Mutating an antibody Fv against a Sporosarcina YugN family protein

Target, a YugN family protein from Sporosarcina (possibly a single domain; residues unprefixed): MDFINTGLEDISVTFPIAKEVAAKYDLVLAGQWDYERVTFDKKYTVAEGIYYLRVYAITPGGDIGSNDAVLEFITPQLGKHYYPHGVEYGEDEFYPPFVVNDCKKTIAAFVKDLQAVNLK

Starting Fv (heavy chain H: and light chain L:, each numbered sequentially): VH: QVQLQQSGPEVVKPGASVKMSCKASGYSITEVAMHWVRQKPGQGLDWIGYIDLKNALIDYDEKFKGKATLTSDTSTSTAYMELSSLRSEDTAVYYCARDGDYDKDEGGFHYWGQGTLVTVSS VL: DIVMTQSPDSLAVSLGERVTMNCKSSQSLFLSRYNKNALAWYQQKPGQSPKLLIYWASTRASGVPDRFSGSGSGTDFTLTISSVQAEDVAVYYCQQLELPLTFGGGTKLEIK

Modelled complex:
Amino acid sequence: MDFINTGLEDISVTFPIAKEVAAKYDLVLAGQWDYERVTFDKKYTVAEGIYYLRVYAITPGGDIGSNDAVLEFITPQLGKHYYPHGVEYGEDEFYPPFVVNDCKKTIAAFVKDLQAVNLK
Amino acid sequence: QVQLQQSGPEVVKPGASVKMSCKASGYSITEVAMHWVRQKPGQGLDWIGYIDLKNALIDYDEKFKGKATLTSDTSTSTAYMELSSLRSEDTAVYYCARDGDYDKDEGGFHYWGQGTLVTVSS
Amino acid sequence: DIVMTQSPDSLAVSLGERVTMNCKSSQSLFLSRYNKNALAWYQQKPGQSPKLLIYWASTRASGVPDRFSGSGSGTDFTLTISSVQAEDVAVYYCQQLELPLTFGGGTKLEIK
Repeated sequence: MDFINTGLEDISVTFPIAKEVAAKYDLVLAGQWDYERVTFDKKYTVAEGIYYLRVYAITPGGDIGSNDAVLEFITPQLGKHYYPHGVEYGEDEFYPPFVVNDCKKTIAAFVKDLQAVNLK
Repeated sequence: QVQLQQSGPEVVKPGASVKMSCKASGYSITEVAMHWVRQKPGQGLDWIGYIDLKNALIDYDEKFKGKATLTSDTSTSTAYMELSSLRSEDTAVYYCARDGDYDKDEGGFHYWGQGTLVTVSS
Repeated sequence: DIVMTQSPDSLAVSLGERVTMNCKSSQSLFLSRYNKNALAWYQQKPGQSPKLLIYWASTRASGVPDRFSGSGSGTDFTLTISSVQAEDVAVYYCQQLELPLTFGGGTKLEIK
């Protein structure tokens, strides 16, 4: 499930600021897996399974781990985790309504806080 | 042939940290997830967590959050686990294990490292 | 978390006997998306790393002798050794394969 028109794609902030603000909303760094991309995840453990709200960002001009890294966000997703190591994002997957609603609130609050420090 | 070669044994004092390695060969660590498993002396197997570079996922069993940190270095094909604030009850063998290859319809941990013994002793 | 319960805790048998051991999950392991049960069996001999025997509840891993078979579905699973050999002395673990991954407590197999 993609969350479009959130305002997140209009945001540019430094990596340390993004990480600090994300932590307020349980969006935790999924780890550094290359020098140009980062993912912030909110995990939902519910009766239907495990779901991730995934907030993606890129750094066109620098290393992700640097205090100078400037992040640009792309469309966030909600997906259901399936064994062995897949995440299903398709429209045919079941997403509990209360999870979807919390994702929308989380993204909206994240965007609102980042607007105060937006570099664009 | 897939092989997982782990770093040698560690003897440390309480409160220390240890970082162990798992060097992978015969496959790409960017395509198949790596898991970590603890086995205390004379006890069963405890899943610690995993790192999945293909899907950009890292997750931990609740009891290892804040204790274990999983990282990877793709340039050396090496996975790492750091354990912090070690106590005597953390004395165990720690395994890395490769997940099943989804593209080959595999499940379970098809390949295991030889284990790294960590001894926490006063 | 899915709790995995193995029984018996240990057993001792004569060479050539048929052995069964059980694994029960606190909830169904059936993955409807894949039409598979998310369960694996491992053998661990003394001083060795675990070795995968069975995955998807009934699929034998490469190089595993035909005397090992897995069966069951949903919440109840069985590992069978049709004719126990001396080299089968080990602890056997079941594992469920959804996050967080959990293992059973193990079944120790000994030869009389």

Every structure here is predicted, and every binding outcome is computed from those structures rather than measured.

The first candidate is H:D52N/H:G107A. H:Asp52 in CDR-H2 has no steady target contact, and H:Gly107 in CDR-H3 only grazes Tyr83. For predicted binding, the pair is harmful. Neither new residue makes a steady contact, and the contacts do not explain the decline. The starting design remains the current lead.

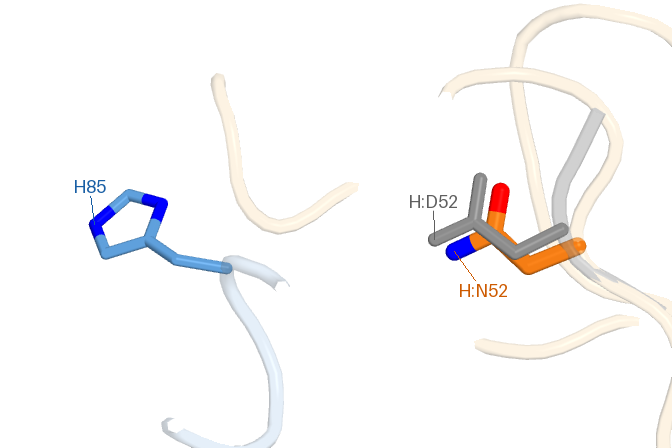
H:D52N near His85, with the old side chain gray, the new one orange and target residues blue. Throughout, dashed lines are the polar contacts of just the one model drawn; some don't hold up in repeat predictions, and the text doesn't count them.

H:L53Y/H:D59Q changes two CDR-H2 residues. H:Leu53 has no stable contact, while H:Asp59 lies against Lys43 and forms a salt bridge with it. Modeling suggests that the binder loses affinity. The variant has no reliable pose to inspect. Neutral glutamine cannot keep the salt bridge, which may matter, but the bulkier tyrosine could also be responsible.

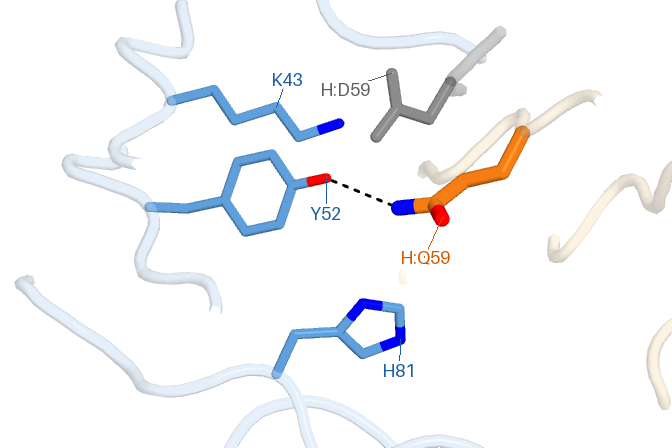
H:D59Q with Lys43, Tyr52 and His81.

In H:L57R/L:L99N, the outgoing leucines rest on Tyr52 (H:Leu57, CDR-H2) and His81 (L:Leu99, CDR-L3). The variant is expected to bind more weakly than the current lead. H:Arg57 stays on Tyr52 and gains a salt bridge to Asp41, but brings its positive charge close to Arg54. L:Asn99 sits against Ile50. Repulsion and a polar amide on a hydrophobic surface may outweigh the new ion pair.

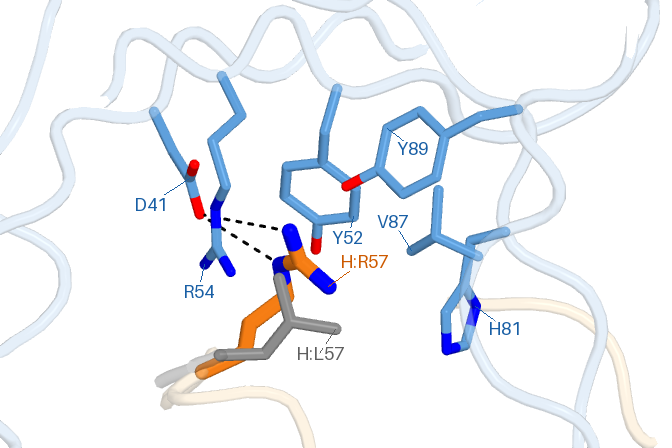
H:L57R with Asp41, Tyr52, Arg54, His81 and Val87.

L:Y34R/L:L97V replaces L:Tyr34 of CDR-L1, which leans on Tyr82, and L:Leu97 of CDR-L3, which leans on Tyr83. With these mutations, the modeled hold on the target loosens. L:Arg34 hydrogen-bonds to the Tyr83 backbone, and L:Val97 still touches Tyr83. H:Asp99 switches its hydrogen bond from Tyr83 to His85, which H:His35 and H:Tyr50 now contact. The new arrangement may not repay the lost aromatic packing on Tyr82.

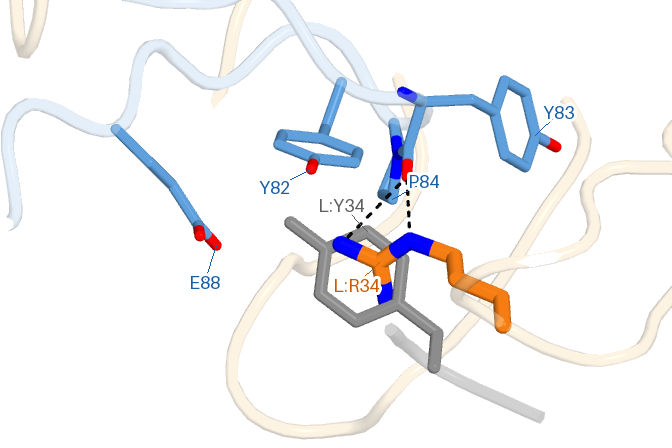
L:Y34R with Tyr82, Tyr83, Pro84 and Glu88.

H:D52S/H:A56V returns to CDR-H2, where H:Asp52 has no steady partner and the backbone of H:Ala56 hydrogen-bonds to Arg54. Set against the current lead, the computed affinity comes out behind. The complex cannot be modeled with confidence. A branched valine might crowd a backbone that approaches the target closely. Alternatively, the aspartate may help shape the loop, since both candidates that replace it fall behind.

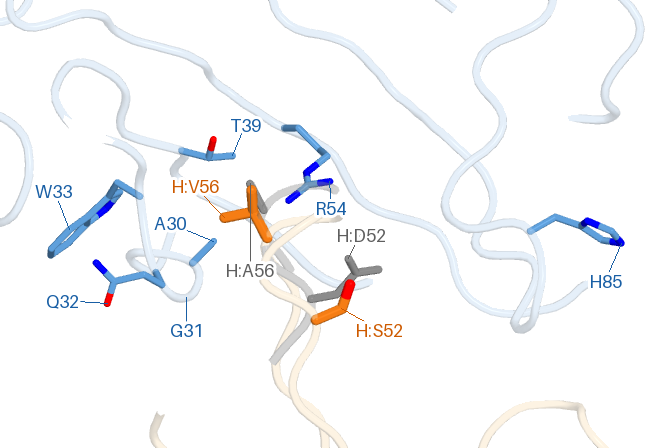
H:A56V and H:D52S with Gly31, Trp33, Arg54 and His85.

Consider L:Y34S/L:L97I, which again alters the light-chain residues resting on Tyr82 and Tyr83, respectively. It tends to worsen predicted binding, and no trustworthy pose emerges. Serine offers little surface to replace a tyrosine ring. Both candidates at these positions also put a beta-branched residue in place of L:Leu97, so the two possible costs cannot be separated.

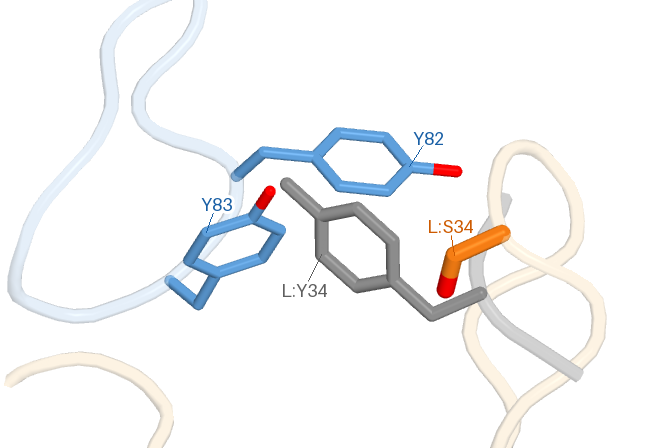
L:Y34S with Tyr82 and Tyr83.

H:N55K is a single mutation at a CDR-H2 residue whose backbone hydrogen-bonds to Arg54. For predicted binding, it is very harmful. The pose becomes uncertain, so any explanation is tentative. Lysine could bring positive charge near Arg54, and asparagine, which readily adopts turn conformations, may be needed to present the backbone.

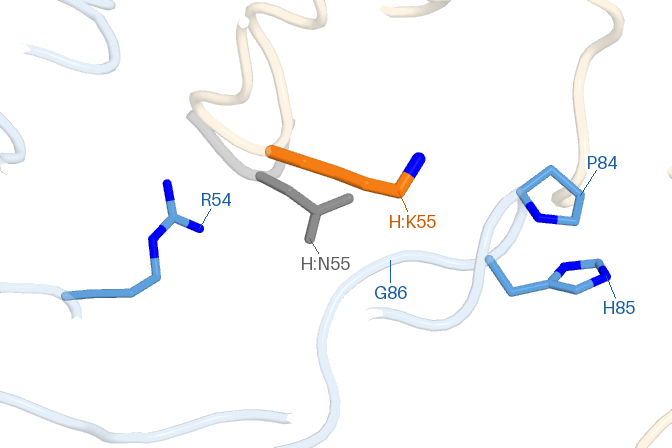
H:N55K with Arg54, Pro84, His85 and Gly86.

H:H110F changes a CDR-H3 residue that has no steady target contact. Modeling suggests that the binder retains about the same affinity. H:Phe110 likewise stays out of contact, and a salt bridge that appears between L:Arg33 and Asp92 brings no evident gain. An aromatic swap away from the target probably has little to act on. The mutation is not carried forward.

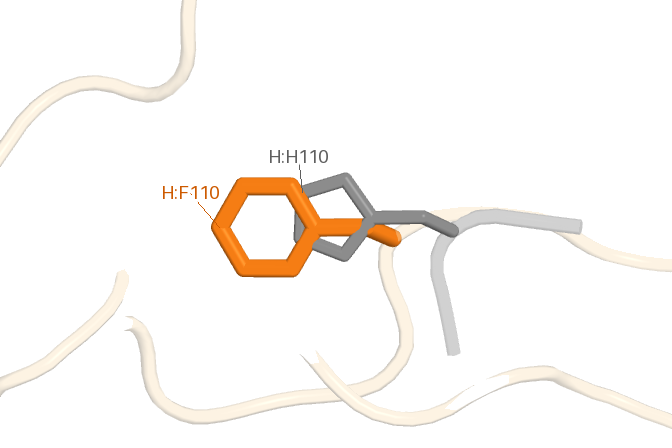
H:H110F, with no target residue close enough to draw.

L:L101F alters a CDR-L3 leucine that makes no lasting contact with the target. The variant is expected to bind more strongly than the current lead. L:Phe101 packs against Tyr83, suggesting that the larger, flat ring reaches a surface that leucine cannot. Framework residue H:Lys65 also no longer sits near the like charge of Lys43, though that happens in two weaker candidates too. This variant becomes the current lead.

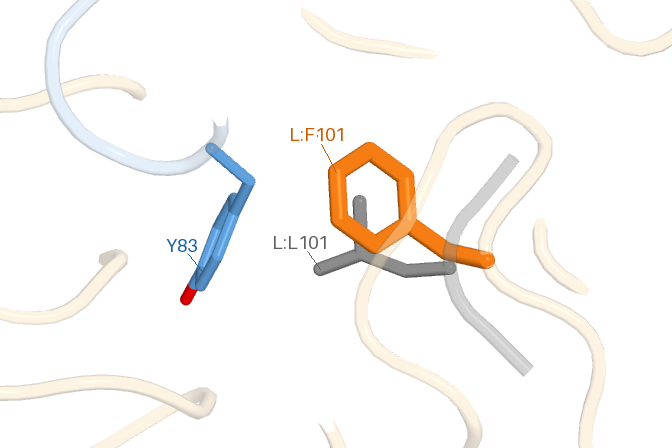
L:L101F with Tyr83.

In H:I58Q/H:G108A, H:Ile58 of CDR-H2 covers the strand residues Ala30 and Gly31, and the backbone of H:Gly108 in CDR-H3 hydrogen-bonds to Tyr83. With this pair, the modeled hold loosens sharply. No dependable pose is found. Glutamine may fit the small, nonpolar patch less well than isoleucine, and alanine may restrict a loop conformation that glycine allows.

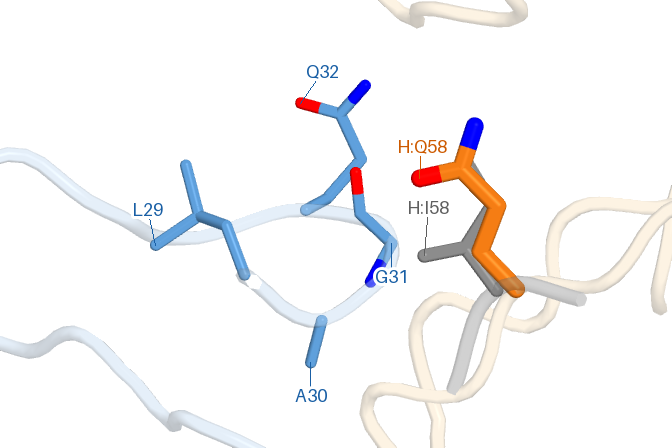
H:I58Q with Leu29, Ala30, Gly31 and Gln32.

H:G107L/L:L99I replaces H:Gly107, which just brushes Tyr83, and L:Leu99, which in the current lead contacts Ile50 and His81. The computed affinity comes out ahead. H:Leu107 packs on Pro84, and L:Ile99 on Ile50 and Tyr83. H:His35 and H:Tyr50 also close in on Tyr83, the histidine adding a hydrogen bond.

Several contacts go, including the H:Gly108 hydrogen bond, H:Tyr102 on His85 and the salt bridge from L:Arg33 to Glu88. Fuller enclosure of Tyr83 and Pro84 plausibly outweighs these losses, although neither mutation is tested alone. Both join the current lead.

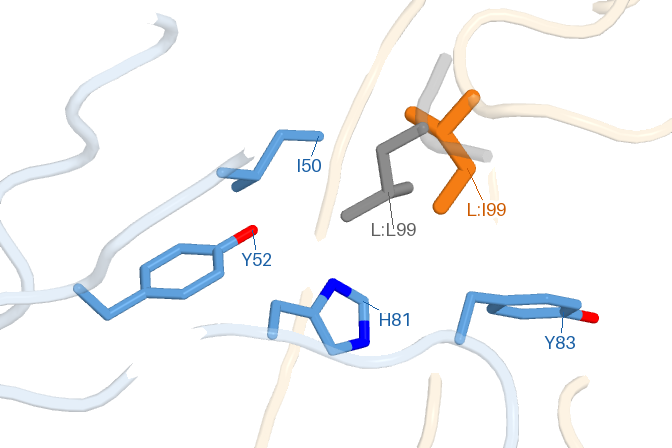
L:L99I with Ile50, Tyr52, His81 and Tyr83.

Consider H:Y102L/L:F101W. H:Tyr102 in CDR-H3 hydrogen-bonds to Tyr83 and rests on Pro84, while L:Phe101 lies against Tyr83. The pair tends to worsen predicted binding greatly, leaving the pose unresolved. Leucine gives up both ring and hydroxyl, and tryptophan may be too large for the space that phenylalanine fills. Either could disrupt the fit around Tyr83.

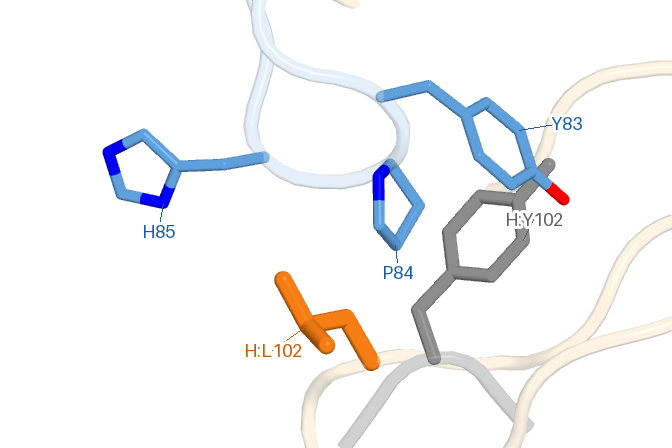
H:Y102L with Tyr83, Pro84 and His85.

H:Y102R/L:R33K changes the same tyrosine, with its contacts to Tyr83 and Pro84, along with L:Arg33 of CDR-L1, which touches Tyr82. For predicted binding, the combination is severely harmful. H:Arg102 lies against His85 and hydrogen-bonds to its backbone. L:Lys33 contacts Tyr82 and forms a salt bridge with Glu88. Although L:Leu97 regains Tyr83, both H:His35 and H:Tyr50 lose it. The new polar contacts appear to be a poor exchange for that enclosure.

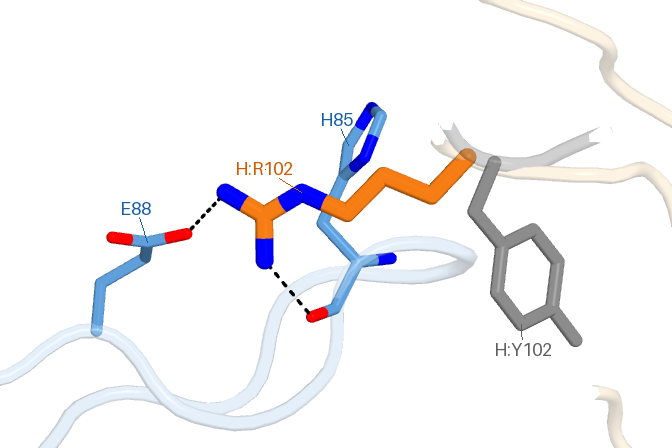
H:Y102R with His85 and Glu88, the old binder laid onto the new pose.

H:I51Y/H:L53H changes two CDR-H2 residues: H:Ile51 only skims Gly31, and H:Leu53 has no steady contact. Modeling suggests that the binder gains affinity. H:Tyr51 lies on Gly31 and hydrogen-bonds to the Gln32 backbone, while H:His53 hydrogen-bonds to the Trp33 backbone. The H:Lys54 backbone also bonds to Trp33, and H:Ala56 settles against Gly31 and Trp33.

Rings with polar groups seem to suit this strand and loop, since glycine leaves room for close packing and the neighboring backbone offers hydrogen-bond partners. The credit belongs to the pair, especially as tyrosine at H:53 was part of a weaker candidate. Both mutations enter the current lead.

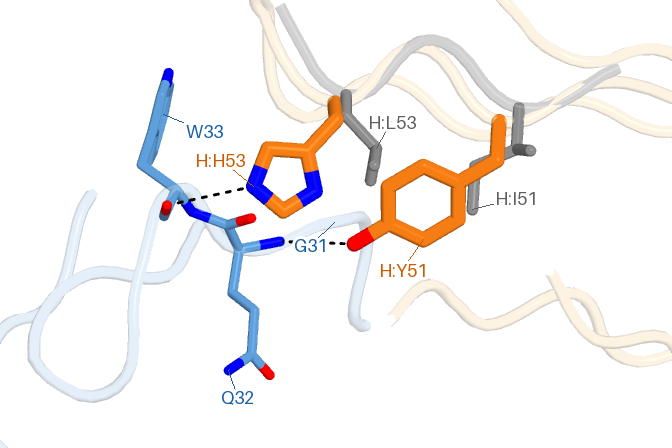
H:I51Y and H:L53H with Gly31, Gln32 and Trp33.

In H:N55S/H:I58L, the outgoing H:Asn55 bonds to Arg54 through its own backbone and now also to the backbone of His85, while H:Ile58 covers Ala30 and Gly31. The variant is expected to bind far more weakly than the current lead. H:Ser55 keeps the Arg54 bond but loses His85, and H:Leu58 touches only Ala30. New contacts elsewhere, including a hydrogen bond from H:Asp59 to Tyr52, do not compensate. Even these conservative swaps seem to spoil a close fit.

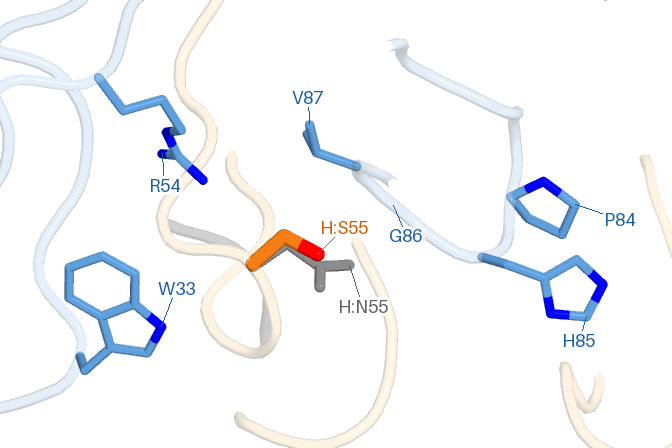
H:N55S with Trp33, Arg54, His85 and Gly86.

H:L57D/H:Y102F replaces H:Leu57, now nestled among Tyr52, Arg54, His81 and Val87, and H:Tyr102, which rests on Pro84. With these mutations, the modeled hold loosens drastically. The pose is too uncertain to read. Aspartate might seem a partner for Arg54, but candidates with either charge at H:57 fall behind, suggesting that the site prefers nonpolar packing. Loss of the tyrosine hydroxyl may also contribute. The current lead stands.

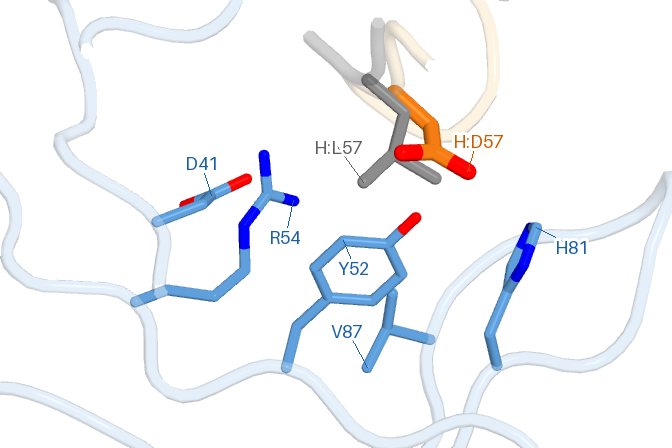
H:L57D with Asp41, Tyr52, Arg54, His81 and Val87, the variant laid onto the earlier design's pose.

The best design overall carries H:I51Y/H:L53H/H:G107L/L:L99I/L:L101F. It is predicted to bind far better than the starting Fv, and its interface is modeled with confidence.

Final sequence: VH: QVQLQQSGPEVVKPGASVKMSCKASGYSITEVAMHWVRQKPGQGLDWIGYYDHKNALIDYDEKFKGKATLTSDTSTSTAYMELSSLRSEDTAVYYCARDGDYDKDELGFHYWGQGTLVTVSS VL: DIVMTQSPDSLAVSLGERVTMNCKSSQSLFLSRYNKNALAWYQQKPGQSPKLLIYWASTRASGVPDRFSGSGSGTDFTLTISSVQAEDVAVYYCQQLEIPFTFGGGTKLEIK

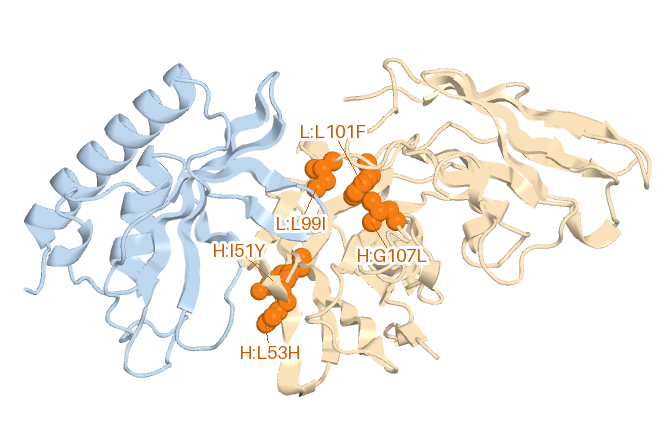
The whole final complex, with the target pale blue, the binder pale orange and side chains that differ from the start as orange spheres.

The predictions favor a binder that encloses the target's loop residues Tyr83 and Pro84. L:Phe101, L:Ile99, H:Tyr50 and H:His35 pack around Tyr83, with hydrogen bonds from H:His35 and H:Asp99, while H:Tyr102 and H:Leu107 cover Pro84. These packing positions appear to need aromatic or aliphatic side chains of fitting size, and phenylalanine at L:101 is the only gain traced to a single mutation. At the edge, L:Arg33 bonds to the Tyr83 backbone and L:Tyr34 to His85.

CDR-H2 carries the other half of the interface. Here the models favor polar rings at H:51 and H:53 for the backbone of Gln32 and Trp33, asparagine at H:55 between Arg54 and His85, and a small alanine at H:56. They also favor leucine at H:57 against Tyr52 and Val87, isoleucine at H:58 over Ala30 and Gly31, and aspartate at H:59 opposite Lys43.

The predictions argue against lysine at H:55 most directly. Paired mutations also caution against charge at H:57, a polar residue at L:99, tryptophan at L:101, and replacing H:Ile58, H:Tyr102 or L:Tyr34, although none of those effects is isolated. Above all, they disfavor trading close packing for an extra salt bridge or hydrogen bond.